# A Two-Helix Minibinder Against a DinB Superfamily Protein

The target is a DinB superfamily protein from Sphingobacteriaceae, and the sequence may cover only one domain of it. The binder is a 66-residue minibinder.

Target sequence: MNKIIEVIKACRSKWLSMLDQLTVDQLNAIPPGFNNNLAWQLGHVIVSQQILCYRLAGQKFVINEDLIDRYKNGSRPESYINKEEISLLKDSMLSTIDQLEMDLKNGLFVNYTPYTISTYAGFTLSNLNDALVFIVSHDALHYGCSISLKKLV

Starting binder sequence: MRFSDDLSSSEKAERFQEASQKLLRAYQRGKLSEDEVVEELLRAAERLGGFIDEDDADAFLDEIAN

A model of the two together, with the target as the first chain:
Amino acid sequence: MNKIIEVIKACRSKWLSMLDQLTVDQLNAIPPGFNNNLAWQLGHVIVSQQILCYRLAGQKFVINEDLIDRYKNGSRPESYINKEEISLLKDSMLSTIDQLEMDLKNGLFVNYTPYTISTYAGFTLSNLNDALVFIVSHDALHYGCSISLKKLV
Amino acid sequence: MRFSDDLSSSEKAERFQEASQKLLRAYQRGKLSEDEVVEELLRAAERLGGFIDEDDADAFLDEIAN
Repeated sequence: MNKIIEVIKACRSKWLSMLDQLTVDQLNAIPPGFNNNLAWQLGHVIVSQQILCYRLAGQKFVINEDLIDRYKNGSRPESYINKEEISLLKDSMLSTIDQLEMDLKNGLFVNYTPYTISTYAGFTLSNLNDALVFIVSHDALHYGCSISLKKLV
Repeated sequence: MRFSDDLSSSEKAERFQEASQKLLRAYQRGKLSEDEVVEELLRAAERLGGFIDEDDADAFLDEIAN
């Protein structure tokens, strides 16, 4: 059993619980000092996991590819994110990790394209396990950003 | 002092990224197991006082340990 996957699910469950009582308007708010919102934070960790686990392993995304450009690194909210997309993002936080766990068990991940993260002083992900450990760190960072954003909405 | 907490959030993010880089490198060098690096990443977030609430982090670590 992959304990890293359990940690990622637990962190994302806690994150979703933190946002549970917020309205769609609150999830879209961009407070002073920020370039994005709580909904973007969800989309960003979802899309980042897909890029790091699926694209770098030569596999097709398990999410709609339209989400990639909206939430990838360097993006920002360009329009209001409606209730349907909010619901999709919330569901995808865990469903993408459930799918990852299943695909791991089915042997989907054979190869990995090494990827150097320039913003992490040239740290290189060489395999899927490296990516999963990085995702723990990345989810924690964006969860912390979301705590800060929530205080202002 | 009005925006000290907001500026602290950005500073906390930078410090966490720096700690994460050190931990990830230790993991890749074989100095930390998968379980150890994950635990240390979560502890680093807790020590920075708000990426994971201290009470939430303790409950979370207890949940994983069992």

Every structure and every binding outcome below is computed by a model; none is measured.

## The site

The target offers a mostly helical surface. One patch comes from its N-terminal helix (Lys3, Ile4, Val7, Cys11), and a longer one runs from Asn129 to Lys151. Beside them lie a loop with Tyr120 and Ala121 and a short strand with Phe123. Much of this surface is greasy, with polar points at Ser137, Asp130 and Lys3.

The binder lays two helices across it. In helix 1, Phe16 sits against target residues Ser137, Ala140 and Leu141, while Gln17 and Gln21 lie on Tyr120. Leu24 nestles among Tyr120, Phe123, Val133 and Phe134, and Arg25 and Gln28 hydrogen-bond to the target's loop and strand. In helix 2, Val37, Val38, Leu41 and Phe51 supply mainly hydrophobic contact. This design is the first baseline.

## Helix 1, facing Tyr120 and Ser137

The first mutant carries Ser20 to Glu and Asp35 to Tyr. In the baseline, Ser20 hydrogen-bonds to the target's Ser137, and Asp35, on helix 2, only grazes Lys3. It is this pair of mutations whose predicted consequences come first: binding worsens greatly, and the baseline stands. The model finds no reliable placement for the mutant, so its new contacts cannot be read. Glutamate is larger than serine and charged, which may suit this close contact poorly.

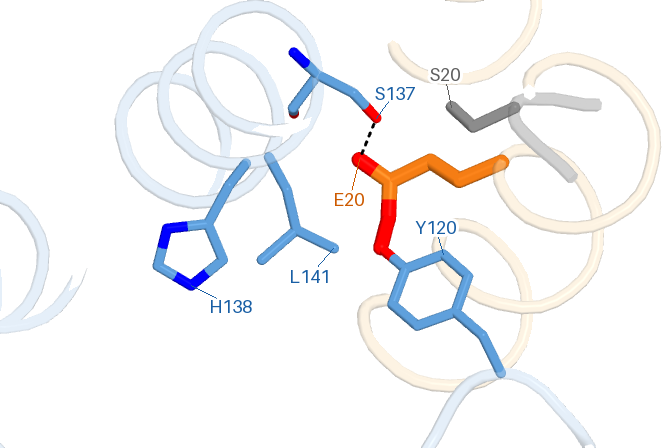
Ser20 to Glu, with the old side chain in gray, the new one in orange and target residues Tyr120, Ser137, His138 and Leu141 in blue. The close-ups each come from a single predicted structure, whose polar contacts are dashed; the text goes by what most predictions agree on, which may be fewer bonds.

The next mutant combines Leu24 to Ser with Tyr27 to Pro. Leu24 fills the space between Tyr120, Phe123, Val133 and Phe134 of the target, and Tyr27 rests on Val133. As a result of the two mutations, much of the predicted affinity toward the target is lost, and neither is kept. Again no trustworthy pose emerges. Serine is small and polar where leucine met a hydrophobic surface, and proline tends to disrupt helices; either could contribute.

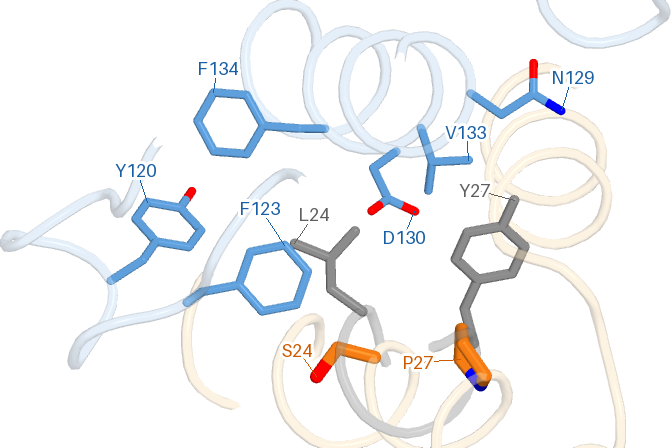
Leu24 to Ser and Tyr27 to Pro, near target residues Tyr120, Phe123, Asn129, Asp130, Val133 and Phe134.

## The C-terminus, Leu141 and Gly144

Asn66 to Val changes the binder's last residue, which has no steady contact with the target. The model suggests that this mutation leaves affinity for the target higher than before, and Val66 joins the baseline. The valine touches nothing on the target either, though the whole pose shifts. The contacts do not explain the gain. In the new baseline, Ser20 leans on Tyr120 instead of bonding to Ser137, Phe51 sits against Gly144, and Ile52 meets Tyr143.

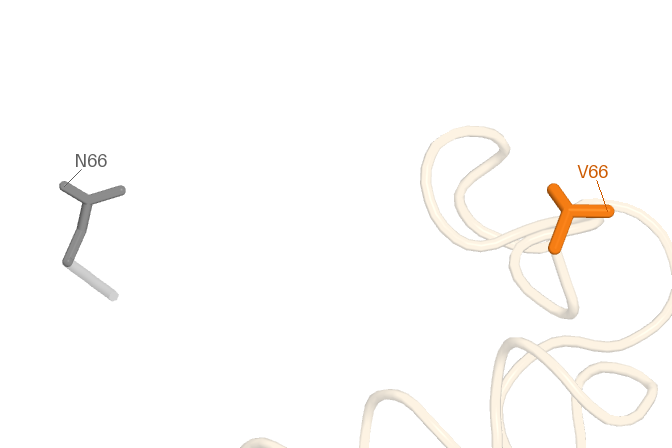
Asn66 to Val at the end of the binder chain, with no target residue close enough to be drawn.

Asp35 to Glu and Ile52 to Ala are then made together on helix 2. Asp35 grazes the target's Lys3, and Ile52 lies against Tyr143. Taken together, the two mutations appear, in the model, to disfavor binding strongly, so the baseline is unchanged. Glu35 does form a salt bridge with Lys3, but Ala52 merely brushes Ile147, and Phe51 trades Gly144 for Tyr143. Perhaps the lost bulk at position 52 costs more than the new charge pair returns, though the pair does not separate the two effects.

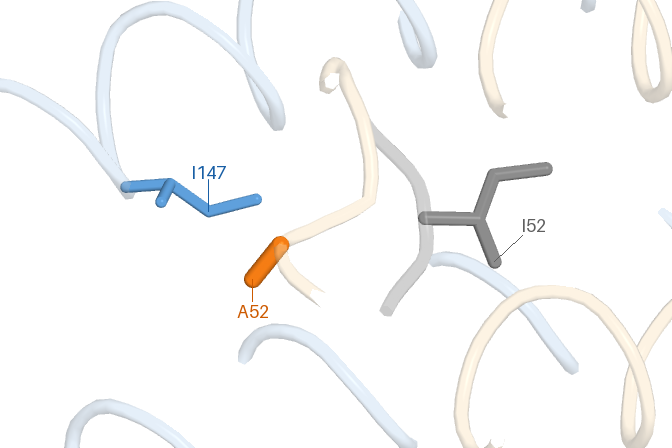
Ile52 to Ala, near target residue Ile147.

Ala13 to Val is a single mutation on helix 1, where the alanine lightly touches Leu141 of the target. It is a mutation whose predicted consequences are severe: binding worsens greatly, and Ala13 stays. Val13 still only touches Leu141, but the pose shifts, and Phe51 and Ile52 lose their contacts with Gly144 and Tyr143. The added bulk may push the helix away from its earlier seat.

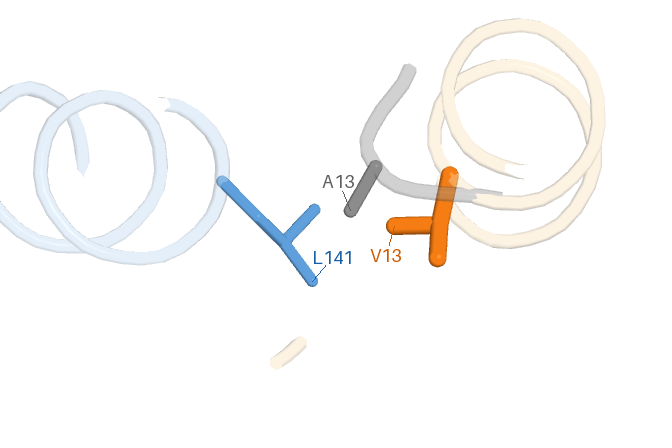
Ala13 to Val, beside target residue Leu141.

Phe51 to Met tests the helix 2 residue that rests on the target's Gly144. As a result of this mutation, some predicted affinity is lost, and phenylalanine is retained. Met51 still reaches Gly144, and Ser20 even regains its hydrogen bond to Ser137. The listed contacts therefore do not account for the loss; the missing aromatic ring is one possible factor.

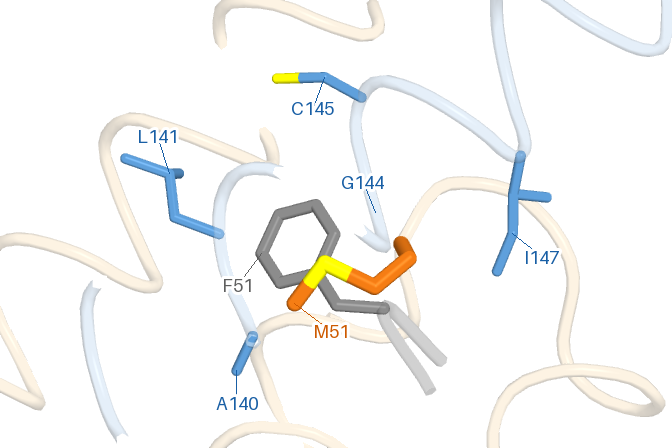
Phe51 to Met, among target residues Ala140, Leu141, Gly144, Cys145 and Ile147.

## Ser20 and Arg25 on helix 1

The next mutant pairs Ser20 to Phe with Asp55 to Glu. Ser20 lies against the target's Tyr120; Asp55, in a loop, has no steady contact. The model suggests that the pair leaves affinity for the target far lower than before, and the baseline is kept. No dependable pose is available to show why. A phenyl ring is much larger than serine's side chain, so crowding is a reasonable suspicion.

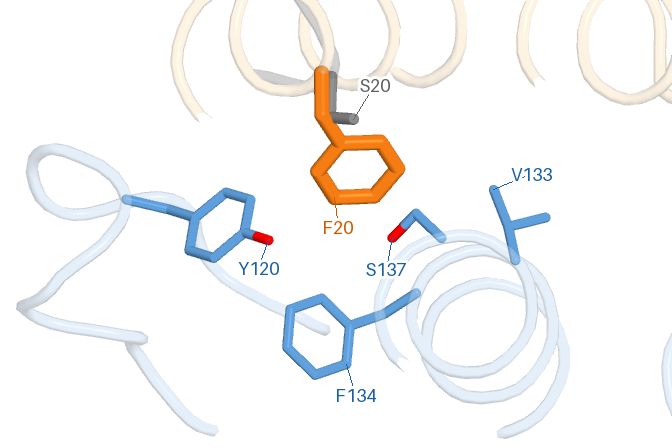
Ser20 to Phe, near target residues Tyr120, Val133, Phe134 and Ser137.

Ser9 to Phe and Ser20 to Tyr form another double mutant on helix 1. Ser9 lightly touches Ser148, and Ser20 again starts against Tyr120. Taken as a pair, the mutations appear to disfavor binding in the model's estimate, and both are dropped. The binder adopts a different pose. Tyr20 hydrogen-bonds to the backbone of Val133 and lies on Val133, Val136 and Ser137, while Phe9 finds no steady partner. Tyrosine's size may be accommodated only by moving the binder.

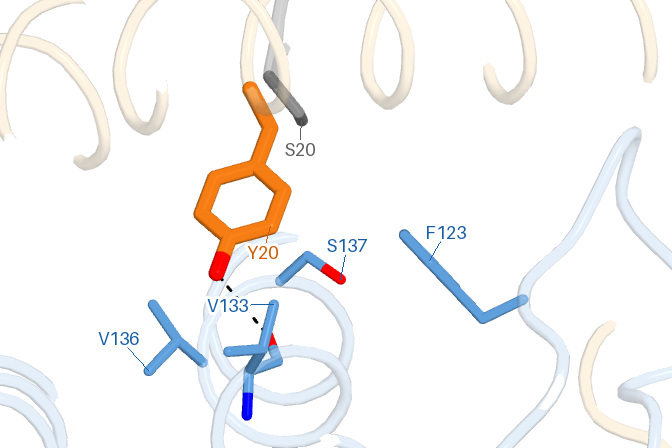
Ser20 to Tyr, near target residues Phe123, Val133, Val136 and Ser137.

Arg25 to Ser is combined with Val37 to Ile. Arg25 hydrogen-bonds to the backbone of Tyr120 and Ala121 and covers Phe123; Val37, on helix 2, sits on Val133. It is a pair whose predicted consequences are unfavorable: binding worsens, and the baseline remains. Ser25 barely reaches Phe123 and makes neither hydrogen bond, whereas Ile37 keeps the Val133 contact and Asp35 gains a salt bridge with Lys3. Serine is probably too short to replace arginine here.

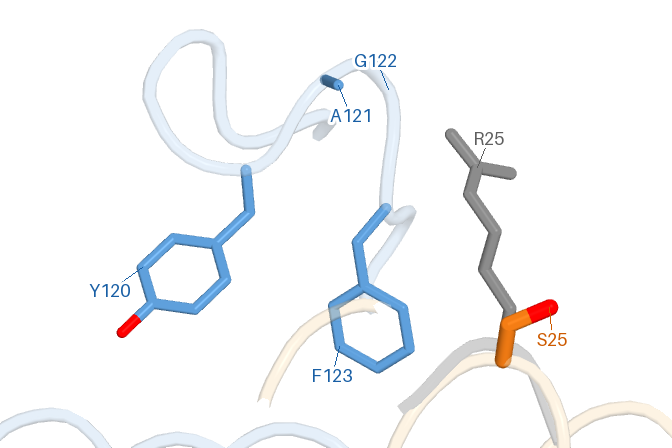
Arg25 to Ser, near target residues Tyr120, Ala121, Gly122 and Phe123.

## The hydrophobic core and its edges

Leu24 to Met and Leu41 to Phe alter both helices at once. Leu24 occupies the space among Tyr120, Phe123, Val133 and Phe134, and Leu41 rests on Val136 and Ser137. As a result of these mutations, a large share of the predicted affinity is lost, and both leucines stay. Met24 retains only Phe123 and Val133. Phe41 adds Val133 to its contacts, and Ser20 bonds to Ser137, but the pose shifts and Phe51 leaves Gly144. Both new residues are hydrophobic, so shape may matter here as well as greasiness.

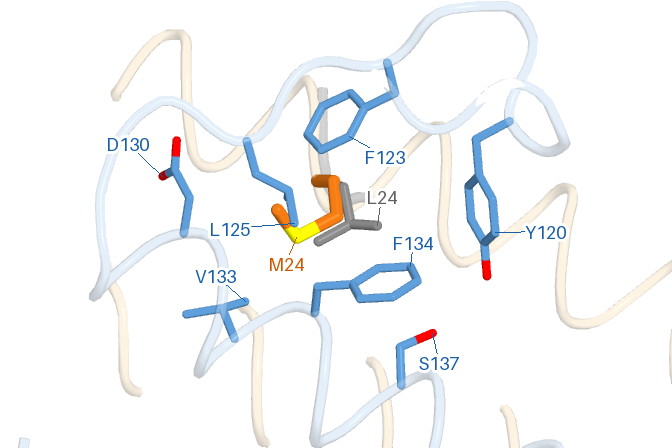
Leu24 to Met, among target residues Tyr120, Phe123, Leu125, Asp130, Val133, Phe134 and Ser137.

Phe51 to Ala returns to the helix 2 residue beside the target's Gly144, this time removing most of its side chain. The model suggests that the mutation leaves affinity for the target lower than before, and Phe51 is kept. Ala51 has no steady contact with the target, probably because it is too small to reach.

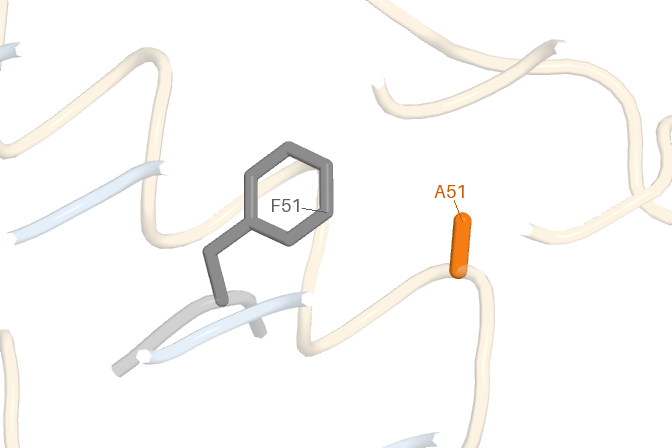
Phe51 to Ala on helix 2, with no target residue close enough to be drawn.

Arg25 to Glu is next combined with Phe51 to Met. As before, Arg25 bonds to the backbone of Tyr120 and Ala121 and covers Phe123, while Phe51 meets Gly144. Taken together, the mutations appear to disfavor binding in the model, and neither is adopted. Met51 now touches Ala140, Leu141 and Gly144, and Glu25 stays on Phe123, but the hydrogen bonds from position 25 are gone and the pose shifts. Losing arginine's polar reach may outweigh the extra methionine contact.

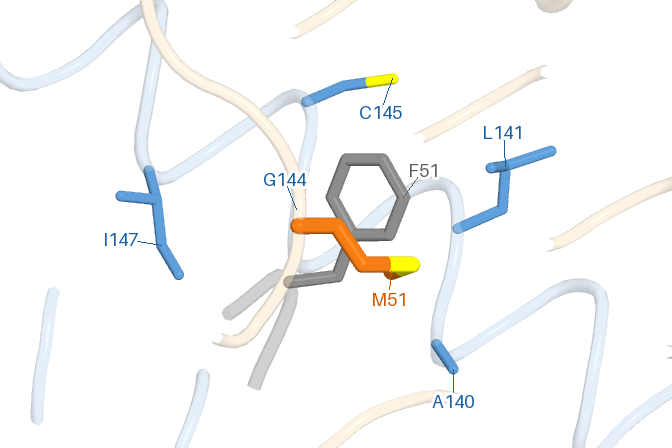
Phe51 to Met in the mutant that also carries Arg25 to Glu, among target residues Ala140, Leu141, Gly144, Cys145 and Ile147.

Gln17 to His and Tyr27 to Trp both fall on helix 1. Gln17 lies on the target's Tyr120, and Tyr27 on Val133. It is a double mutation whose predicted consequences are large: binding worsens greatly, and the baseline holds its place. His17 keeps Tyr120, but Trp27 has no steady contact. As the pose shifts, Leu24 loses Phe134, and Gln28 loses its hydrogen bonds to Asp130 and the backbone of Thr124. Tryptophan's greater bulk may be what fits poorly.

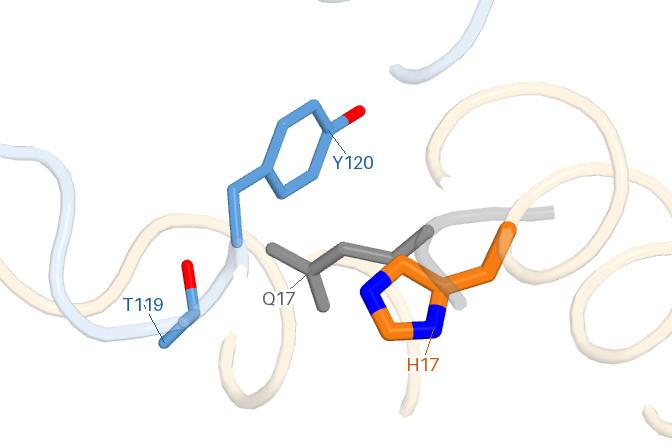
Gln17 to His, near target residues Thr119 and Tyr120.

Ser20 to Thr is tried with Asp35 to Tyr. Ser20 touches Tyr120, and Asp35 grazes Lys3. As a result of the pair, predicted affinity is again largely lost, and both original residues remain. The mutant has no reliable pose, so the contacts offer no explanation. Threonine is only slightly larger than serine, and replacing Asp35 also removes a negative charge near Lys3; the two effects cannot be separated.

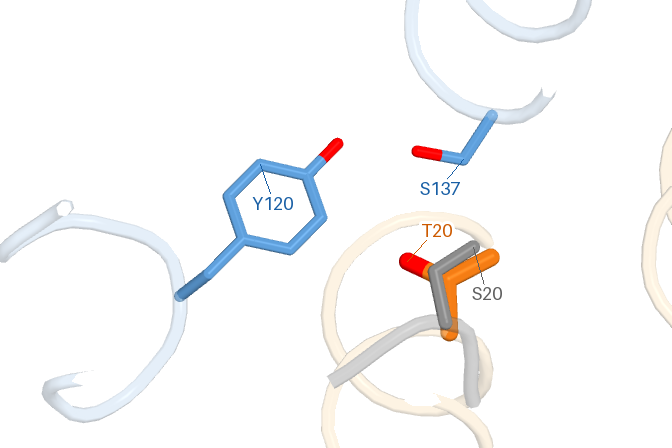
Ser20 to Thr, near target residues Tyr120 and Ser137.

## The surface around Tyr120

Gln21 to Tyr and Leu24 to Phe place two aromatic residues on helix 1. Gln21 lies on the target's Tyr120, and Leu24 sits among Tyr120, Phe123, Val133 and Phe134. The model suggests that the pair leaves affinity for the target lower than before, so it is not carried forward. Yet Tyr21 spreads over Tyr120, Ala121 and Phe123, and Phe24 touches Phe123, Leu125, Asp130, Val133 and Phe134. The pose shifts and Ile52 loses Tyr143, perhaps because the larger rings displace the helix.

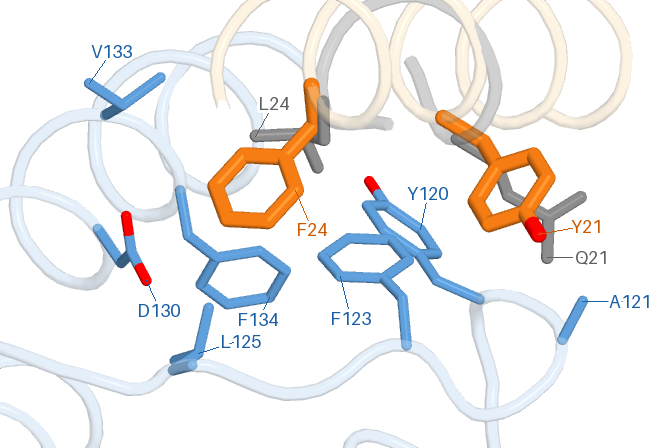
Gln21 to Tyr and Leu24 to Phe, near target residues Tyr120, Ala121, Phe123, Leu125, Asp130, Val133 and Phe134.

Gln17 to Ile and Gln21 to Ala change both glutamines that rest on Tyr120. Taken together, these mutations appear to favor binding in the model, and both enter the baseline. Ile17 touches Tyr120 and Leu141, Ala21 stays on Tyr120, and Ser20 regains its hydrogen bond to Ser137, although Phe51 and Ile52 lose Gly144 and Tyr143. Nonpolar side chains probably suit this greasy surface better than glutamine does, but the pair does not show which mutation matters more.

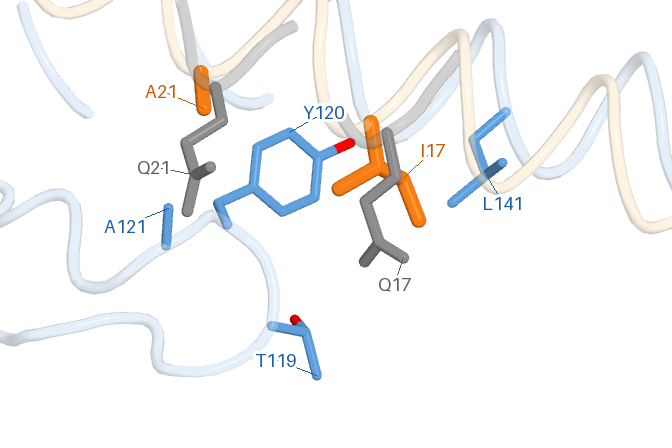
Gln17 to Ile and Gln21 to Ala, near target residues Thr119, Tyr120, Ala121 and Leu141.

## Helix 2 and the Asp130 edge

Ala45 to Lys and Gly49 to Ala are made together on helix 2. Ala45 barely meets the target's Ala140, and Gly49 has no steady contact. It is a pair whose predicted consequences are favorable: binding improves, and both residues are carried forward. Lys45 lies along Cys11, Ala140 and Tyr143, while Ala49 grazes Tyr143 and Ile147. The pose shifts so that Ile52 touches Ile147 and its backbone hydrogen-bonds to Lys151, though Asp35 leaves Lys3. Lysine's long hydrocarbon stretch may explain part of the gain.

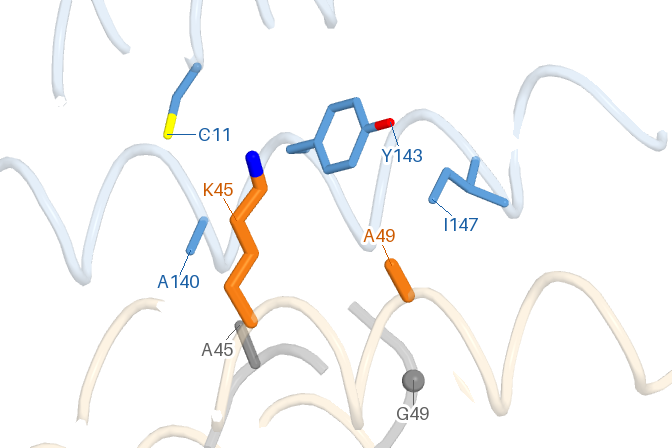
Ala45 to Lys and Gly49 to Ala, near target residues Cys11, Ala140, Tyr143 and Ile147.

Gln28 to Arg and Asp53 to Glu complete the series. Gln28 touches Phe123 and hydrogen-bonds to Asp130 and the backbone of Thr124; Asp53 grazes Ile147 and Lys151. As a result of the pair, predicted affinity is neither clearly gained nor lost, and the baseline is retained. Arg28 forms a salt bridge with Asp130 and keeps the Thr124 bond. Glu53 lies on Ile147, and its backbone bonds to Lys151. Glu34 also bonds to Asn129, and Asp35 returns to Lys3. Since Gln28 already satisfied Asp130 and Thr124, arginine may add little.

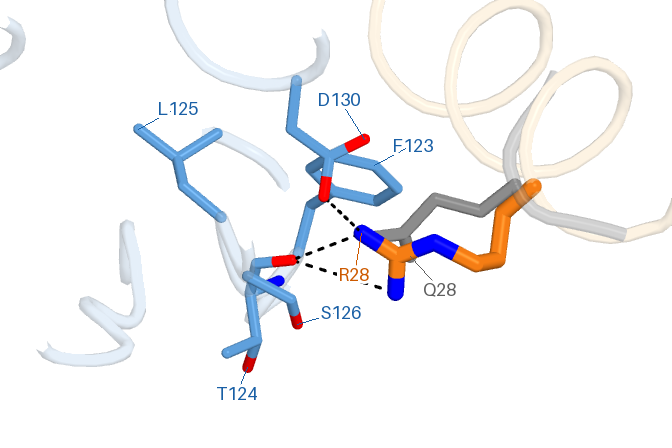
Gln28 to Arg, near target residues Phe123, Thr124, Leu125, Ser126 and Asp130.

## The final design

The best design carries Gln17 to Ile, Gln21 to Ala, Ala45 to Lys, Gly49 to Ala and Asn66 to Val. It is predicted to bind far better than the start, and the model is confident of its interface.

Final binder sequence: MRFSDDLSSSEKAERFIEASAKLLRAYQRGKLSEDEVVEELLRAKERLAGFIDEDDADAFLDEIAV

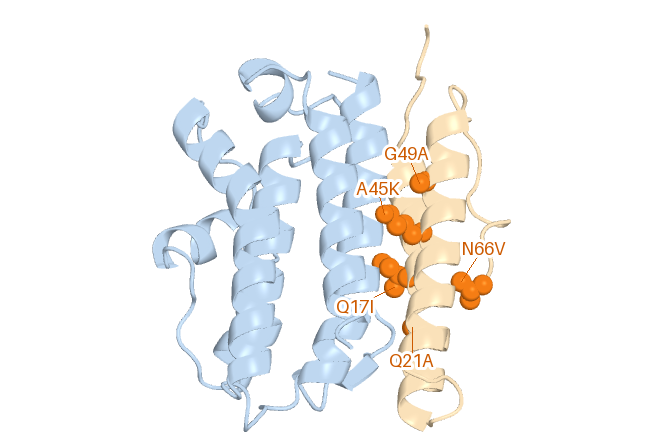
The whole final complex, with the target in pale blue, the binder in pale orange and the side chains that differ from the start as orange spheres.

## What this target wants from a binder

The predictions favor a snug hydrophobic face on helix 1. Phe16 covers Ser137, Ala140 and Leu141, and Leu24 fills the space around Phe123, Val133 and Phe134. Serine, methionine and phenylalanine all accompany losses at position 24, though always with a second mutation. Against Tyr120, isoleucine at 17 and alanine at 21 are favored as a pair; more contact is not enough, as the tyrosine at 21 shows.

Small residues suit the tight places. Valine at position 13 is costly on its own, and every replacement of Ser20 is larger and falls in a losing mutant, again with a partner. Polar groups belong at the rim: Arg25 reaches the loop backbone, and glutamine or arginine at 28 can serve Asp130 and Thr124.

On helix 2, the predictions favor hydrophobic residues at 37, 38, 41 and 52, with a long lysine at 45 beside Cys11, Ala140 and Tyr143. Phe51 is best left alone, since methionine and alanine each lose there singly, even though it has no steady target contact in the final design. The benefit of Val66 also remains unexplained. The main things to avoid are extra bulk where the helices sit close, short or negative replacements for Arg25, and trust in a single new salt bridge to rescue a weakened hydrophobic contact.